# Mutating a nanobody against an Actinomycetes nucleotidyltransferase family protein

The target is a nucleotidyltransferase family protein from Actinomycetes, possibly just one domain of it: MTTGLLLAAGAGRRMGRPKALVEGWLAHAVATLAGCDDVVVVLGAQAEDARPLLDPFDVTVVVAADWDEGMGASLAAGLAHVAHGGATRCLVTLVDLPDVGSDVVARLLAEPDQPDVLARAAYDGVPGHPVLLGREHWAGVLAISVGDRGARDYLRDHPPTLVECGDLATGVDVDQ

The starting nanobody, numbered sequentially along its chain: EVQLVESGGGLVQAGGSLRLSCVASGITSGLPFMAWYRQPPGNERDWVATINSNKIKSADSVKGRFTVSRDNAKNTLYLQMNSLEPEDTATYYCWDILRNIWGQGTLVTVSS

Backbone model:
Amino acid sequence: MTTGLLLAAGAGRRMGRPKALVEGWLAHAVATLAGCDDVVVVLGAQAEDARPLLDPFDVTVVVAADWDEGMGASLAAGLAHVAHGGATRCLVTLVDLPDVGSDVVARLLAEPDQPDVLARAAYDGVPGHPVLLGREHWAGVLAISVGDRGARDYLRDHPPTLVECGDLATGVDVDQ
Amino acid sequence: EVQLVESGGGLVQAGGSLRLSCVASGITSGLPFMAWYRQPPGNERDWVATINSNKIKSADSVKGRFTVSRDNAKNTLYLQMNSLEPEDTATYYCWDILRNIWGQGTLVTVSS
């Protein structure tokens, strides 16, 4: 059982609008996760405006009340929700990756269906998203996902398997 | 290059039925994640229905009246619209969500 976790809570300050409200981005990101058994979407900035964009999809929405504190708060809200369910793996992705398609997600999902799996997409050797977290890693990630601190420190201390995806996408996030 | 072309729109009386088609060209891997949207005159686009490989989800306003289907051999998405109401009057669009490609739209007018 693999849950897709989409982080879409940020205000998009460089863009001047929340990234979840960029035309097509939220729907695209959800669609890339269709290979997962279920999908959780974390909203924050202007969540009431973004929520209707998810009506077409069978997803669970989590609103991170402390989204303004940063990525760590959003990840913690989403992963805590996932941890209450029965999934053994969580695939974390971001809303600002329009070049990353379902083929990248499928490649990551092909990693072992084991609770200790730890993998992340790489693009010509440069680590990026999505990140695949086996259940055994969730408590450690949650412990450090505060404020603007996401999973980076955990992944530094627990190096993931890099899954090369440069043939499929550039993996570049869009912040302009 | 993937292109989507909707057809089958037209004028129909309330209570009637209509079947829309969305034909995709330039595809090699099928249409696994598609949606129908509609834009009533002077209004924003509204979601109608979504088809994922295993699931169909429809807006409450059309549930039970509209059915989505797909013919993979023809790379065609369908919207069967039954029990049409004047409020269903709109330009109907198909959307390839993964590729972020929209069709040009087909106009449906439901007269009372």

All structures and binding changes here are computed predictions, not laboratory observations.

## Step 1: S53->L

The nanobody's S53, in CDR2, has no steady contact with the target. What does leucine do here?

Prediction: Computed binding drops sharply. The model cannot place the mutant reliably, so the cause is unclear.

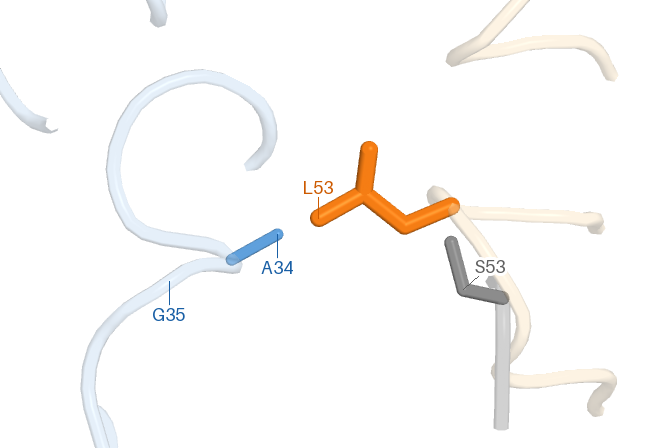
S53->L near target A34 and G35, with the old side chain gray, the new one orange and target residues blue. Throughout, dashed lines are the polar contacts of just the one model drawn; only those that persist from model to model count as bonds in the text.

## Step 2: F33->W

In CDR1, F33 rests against the target's A31, A34 and F57. How does a larger ring fare?

Prediction: The mutant is predicted to bind more weakly, and its position is uncertain. Tryptophan may be too bulky for this spot.

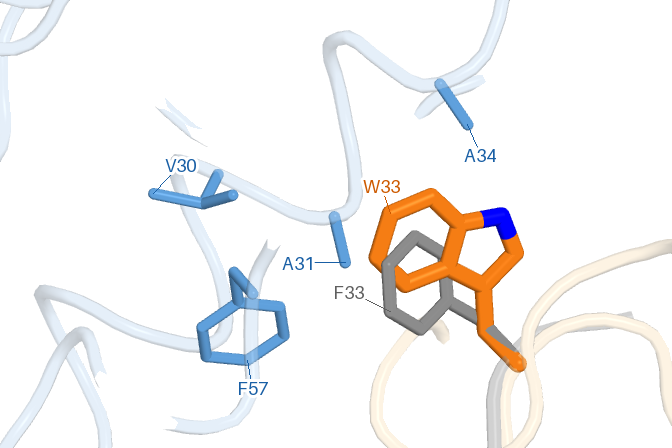
F33->W with target V30, A31, A34 and F57.

## Step 3: F33->Y, T50->S, N52->A and L98->D

Besides F33, this changes CDR2's T50, which hydrogen-bonds to the backbone of target P56, and N52, which grazes target A34. In CDR3, L98 lies against target A31 and T32. What is the combined effect?

Prediction: The set is predicted to be harmful. No dependable complex emerges, and no single mutation can be blamed.

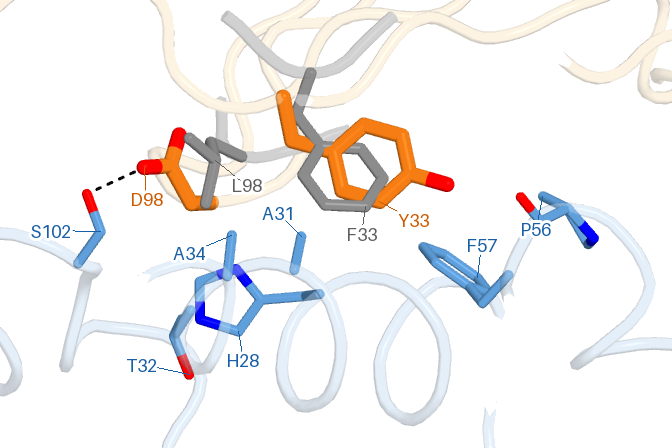
L98->D and F33->Y with target H28, A31, A34, F57 and S102.

## Step 4: F33->I and I97->Q

Like F33, CDR3's I97 touches target A31 and F57, and it also reaches A27. How do isoleucine and glutamine compare?

Prediction: Computed binding goes far down, with no trustworthy pose. Losing a ring and adding a polar group may both suit this nonpolar patch poorly.

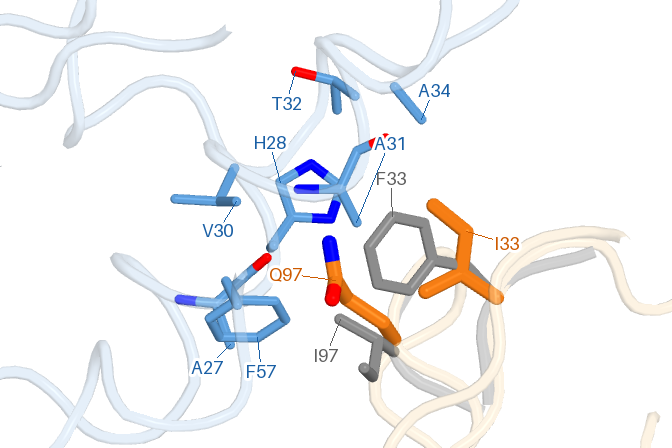
I97->Q and F33->I, laid onto the earlier design's pose, with target A27, A31, A34 and F57.

## Step 5: T50->R, N52->A, K55->I and I97->L

T50, N52 and I97 have the contacts just described, while CDR2's K55 has no lasting partner. What happens when all four change?

Prediction: Much weaker binding is predicted, again without a clear placement. Arginine might crowd the space that threonine fills, but its effect is not isolated.

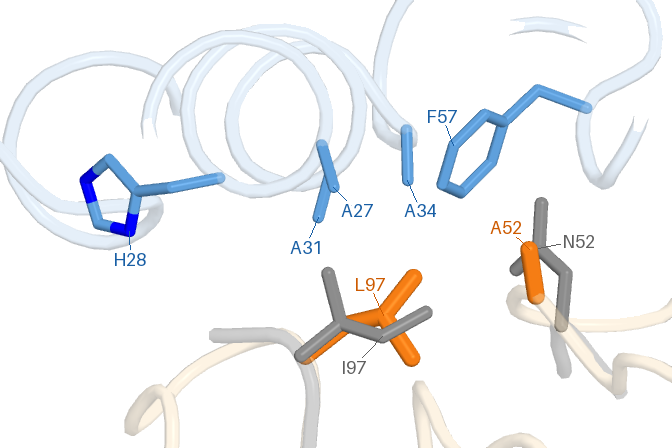
I97->L and N52->A, laid onto the earlier design's pose, with target A27, A31, A34 and F57.

## Step 6: N100->M

CDR3's N100 makes no consistent contact with the target. Does methionine change anything?

Prediction: Computed binding goes up substantially. M100 settles against target G24 and H28, probably because its flexible, nonpolar side chain covers surface that asparagine left unused. This mutant replaces the starting sequence as the working design.

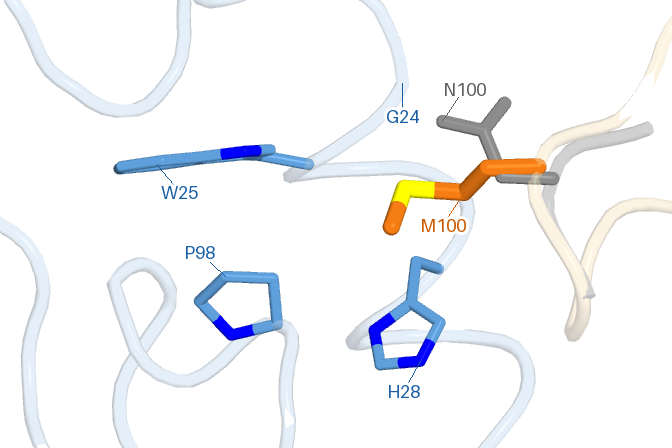
N100->M with target G24, W25, H28 and P98.

## Step 7: S53->L and L98->D

In the working design, S53 is free of contacts and L98 leans on target A31 and T32. How does this pair do?

Prediction: It is predicted to bind more weakly. L53 reaches target A34, and D98 hydrogen-bonds to target S102 and, through its own backbone, to H28. However, the nanobody's T50 loses its bond to target P56, and F33 leaves target F57. These losses may outweigh the gains.

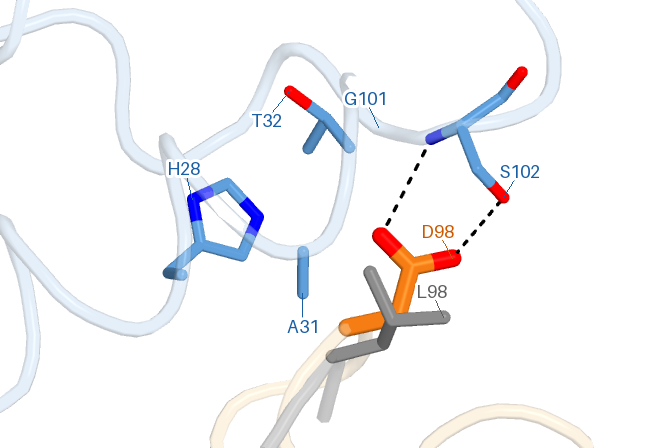
L98->D with target H28, A31, T32, G101 and S102.

## Step 8: L98->D

Here only L98, the partner of target A31 and T32, changes. What does aspartate do alone?

Prediction: It is predicted to be very harmful. D98 bonds to target H28 and S102 again, but leucine's packing and T50's hydrogen bond are gone. The milder loss in step 7 suggests that L53 helps when D98 is present.

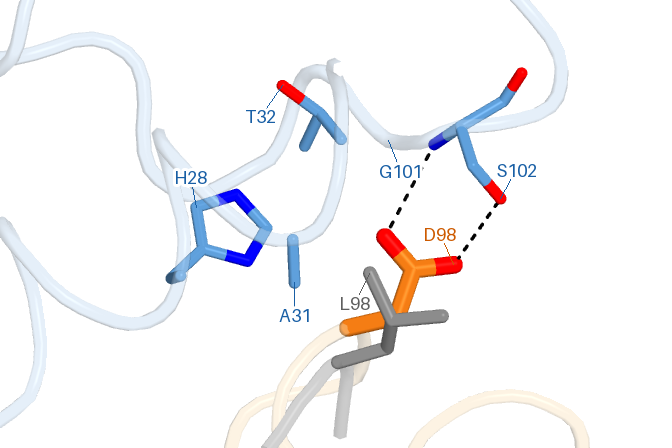
L98->D alone, with target H28, A31, T32, G101 and S102.

## Step 9: L98->S and M100->L

L98 covers target A31 and T32, and M100 covers G24 and H28. How do serine and leucine serve instead?

Prediction: Computed binding falls steeply, and the model finds no convincing arrangement. Disturbing both nonpolar CDR3 contacts may be the cause.

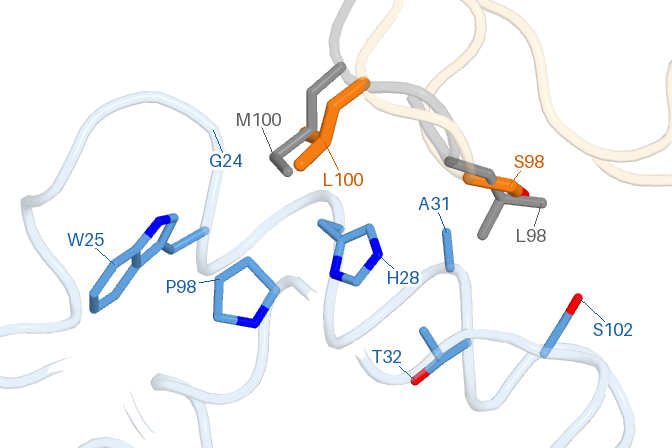
M100->L and L98->S with target G24, H28, A31 and T32.

## Step 10: F33->Y, N52->L, S53->L and L98->D

This adds to the pair from step 7, changing F33, on target A31, A34 and F57, and N52, at the edge of A34. What follows?

Prediction: The design is predicted to bind more tightly, and all four mutations enter the working design. L52 now covers target A31, A34 and F57, L53 meets A34, and Y33 touches A34 and S102. D98 bonds to target H28 and S102, while T50 keeps its hydrogen bond.

L52 plausibly takes over phenylalanine's old patch as the ring at 33 shifts toward S102. The gain over step 7 belongs to Y33 and L52 jointly.

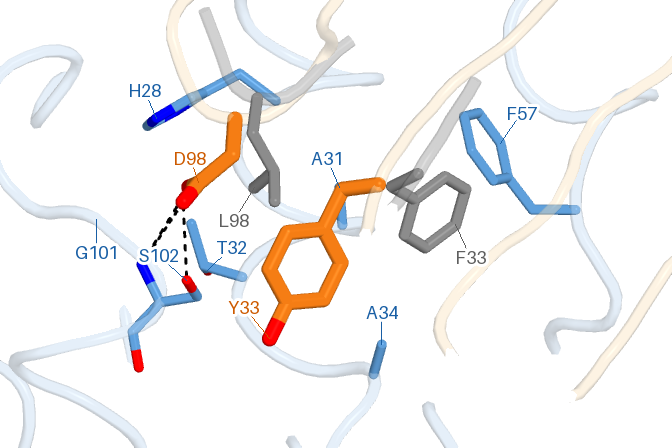
L98->D and F33->Y with target H28, A31, A34, F57 and S102.

## Step 11: T50->G and I97->L

T50 bonds to target P56 and now touches F57, while I97 sits on target A27, A31 and F57. What do glycine and leucine bring?

Prediction: Computed binding goes down heavily. L97 keeps isoleucine's partners, but G50 holds nothing, and L52 slips off target A31 and A34. Removing threonine may loosen CDR2, although the mutations are not separated.

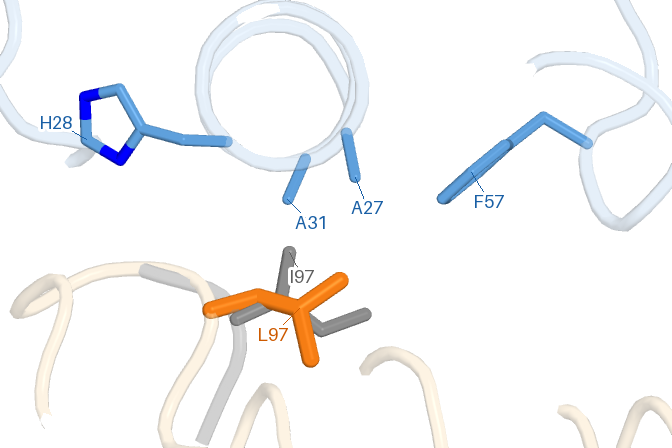
I97->L with target A27, H28, A31 and F57.

## Step 12: P32->N and S58->Y

Neither P32 in CDR1 nor S58 in CDR2 steadily touches the target. Does replacing them matter?

Prediction: The pair is predicted to be helpful and joins the working design. Neither new residue makes steady contact, but Y33 gains target A31. Replacing the rigid proline might let CDR1 adjust, though the contacts cannot show which mutation matters.

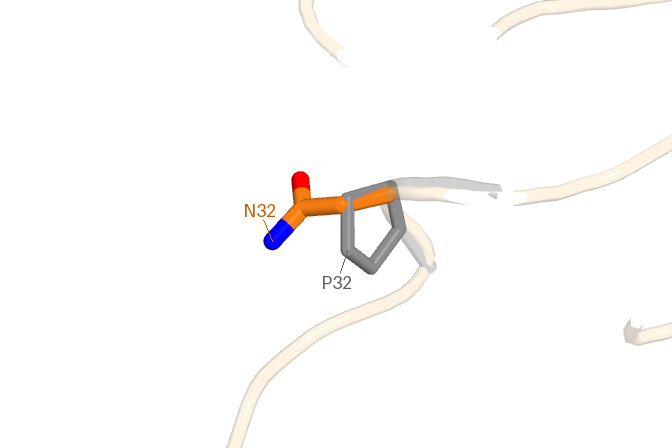
P32->N, with no target residue close enough to draw.

## Step 13: Y33->F and T50->L

Y33 touches target A31, A34 and S102, and T50 engages P56 and F57. What if both lose their hydroxyl groups?

Prediction: Weaker binding is predicted. F33 retains only target S102. L50 lies against target P56 and F57, but its side chain cannot hydrogen-bond, and the nanobody's K57 lets go of F57. The lost polar contacts may account for part of the decline.

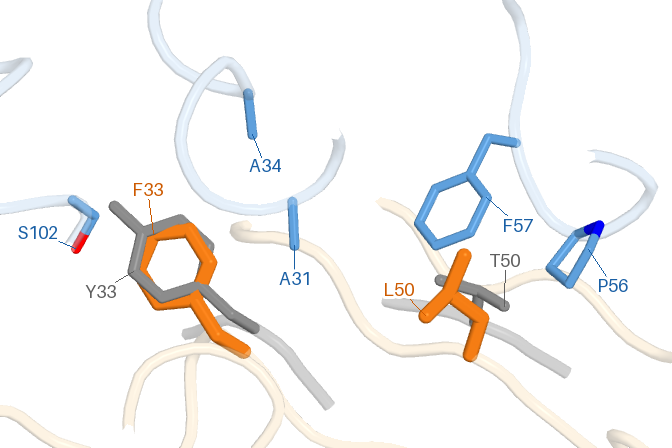
Y33->F and T50->L with target A31, A34, P56, F57 and S102.

## Step 14: Y33->I, L52->E, I97->V and D98->E

Y33, L52 and I97 surround target A31, while D98 bonds to target H28 and S102. How does this combination fare?

Prediction: Computed binding goes down a long way. V97 and E98 preserve their predecessors' contacts, but I33 misses target S102, E52 only brushes F57, and L53 leaves A34. A charge facing the nonpolar patch is a likely contributor.

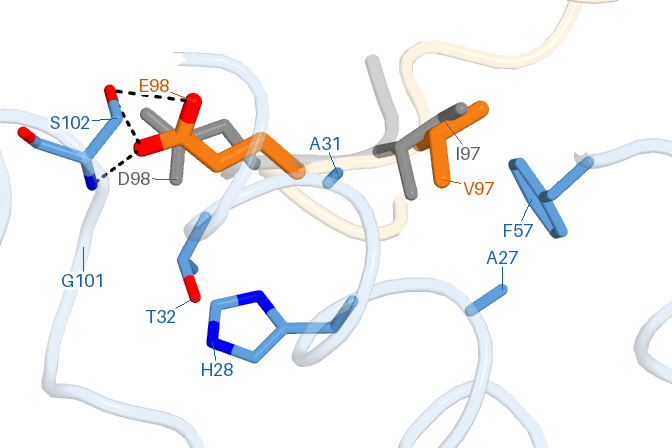
D98->E and I97->V with target A27, H28, A31, F57 and S102.

## Step 15: Y33->K

Y33 spans target A31, A34 and S102. What does a positive charge do there?

Prediction: Lysine is predicted to be strongly harmful. K33 keeps target A31 and hydrogen-bonds to S102, while D98 loses its whole hold on S102. The lysine may be competing for that serine.

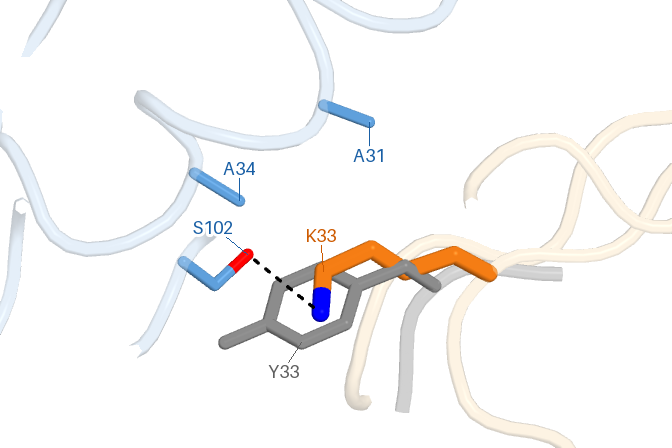
Y33->K with target A31, A34 and S102.

## Step 16: Y33->Q

The same tyrosine, on target A31, A34 and S102, becomes glutamine. How does a neutral amide compare?

Prediction: The mutation is predicted to be harmless but no improvement, so Y33 stays. Q33 touches only target A31, and D98 keeps its bonds. A ring seems dispensable here, perhaps because L52 covers the patch.

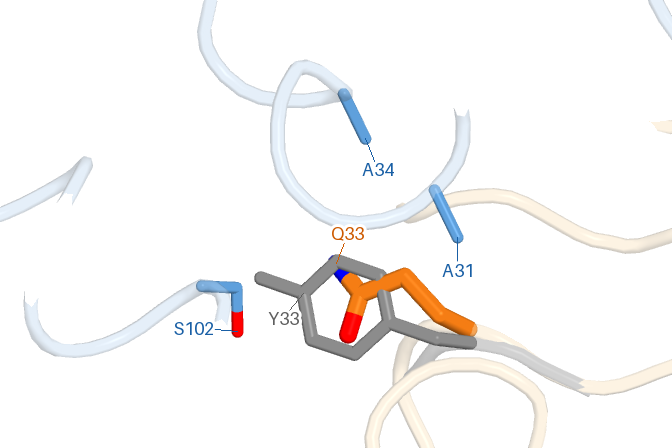
Y33->Q with target A31, A34 and S102.

## Step 17: K57->R

CDR2's K57 hydrogen-bonds to the backbone of target D55 and F57, lies against F57, and forms a salt bridge with D58. What changes with arginine?

Prediction: Computed binding holds about level, and lysine stays. R57 keeps the bond to target D55 and rests on P56 and F57, which may offset its other lost bonds.

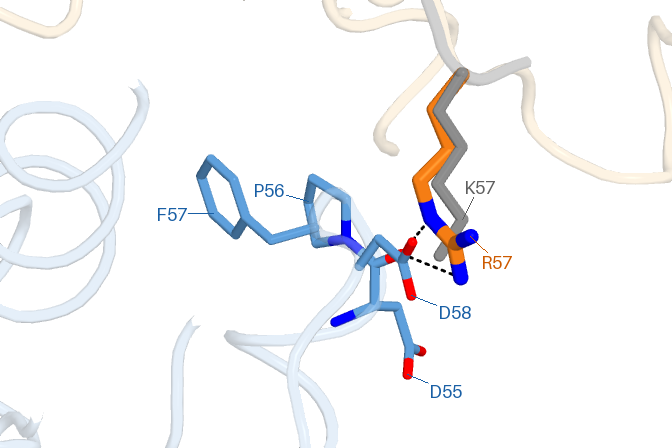
K57->R with target D55, P56, F57 and D58.

## The final design

The best design comes from step 12 and carries P32->N, F33->Y, N52->L, S53->L, S58->Y, L98->D and N100->M. It is predicted to bind much more tightly than the start, with a confidently modelled interface.

Final sequence: EVQLVESGGGLVQAGGSLRLSCVASGITSGLNYMAWYRQPPGNERDWVATILLNKIKYADSVKGRFTVSRDNAKNTLYLQMNSLEPEDTATYYCWDIDRMIWGQGTLVTVSS

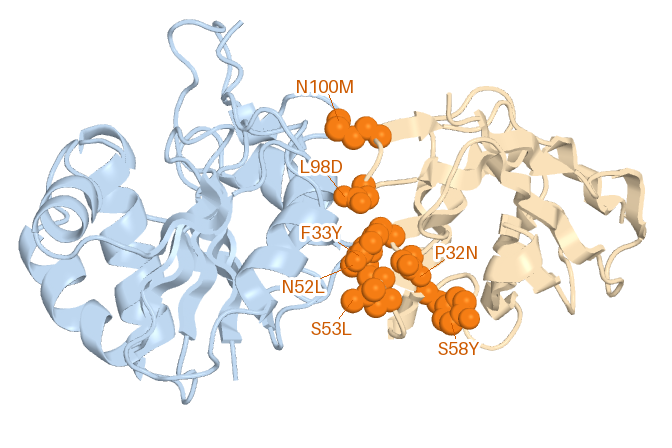
The final complex, with the target pale blue, the nanobody pale orange and side chains that differ from the start as orange spheres.

## What this target wants

The predictions favor nonpolar cover for the target's A27, A31, A34 and F57, supplied by the nanobody's L52, L53 and I97, with W95 at the edge. Methionine at nanobody position 100, against target G24, H28 and P98, gives the clearest single gain.

Along the target's D55 to D58 loop, the favored design uses framework W47 for packing, a small hydrogen-bonding threonine at 50, and lysine or arginine at 57. Aspartate at 98 engages target H28 and S102, but comes out ahead only alongside Y33, L52 and L53. In the final design, position 33 accepts tyrosine or glutamine.

The predictions argue against tryptophan or lysine at 33 and against introducing D98 alone. Less certainly, because these changes come in groups, they disfavor replacing T50 or putting charged or polar side chains at 52 or 97.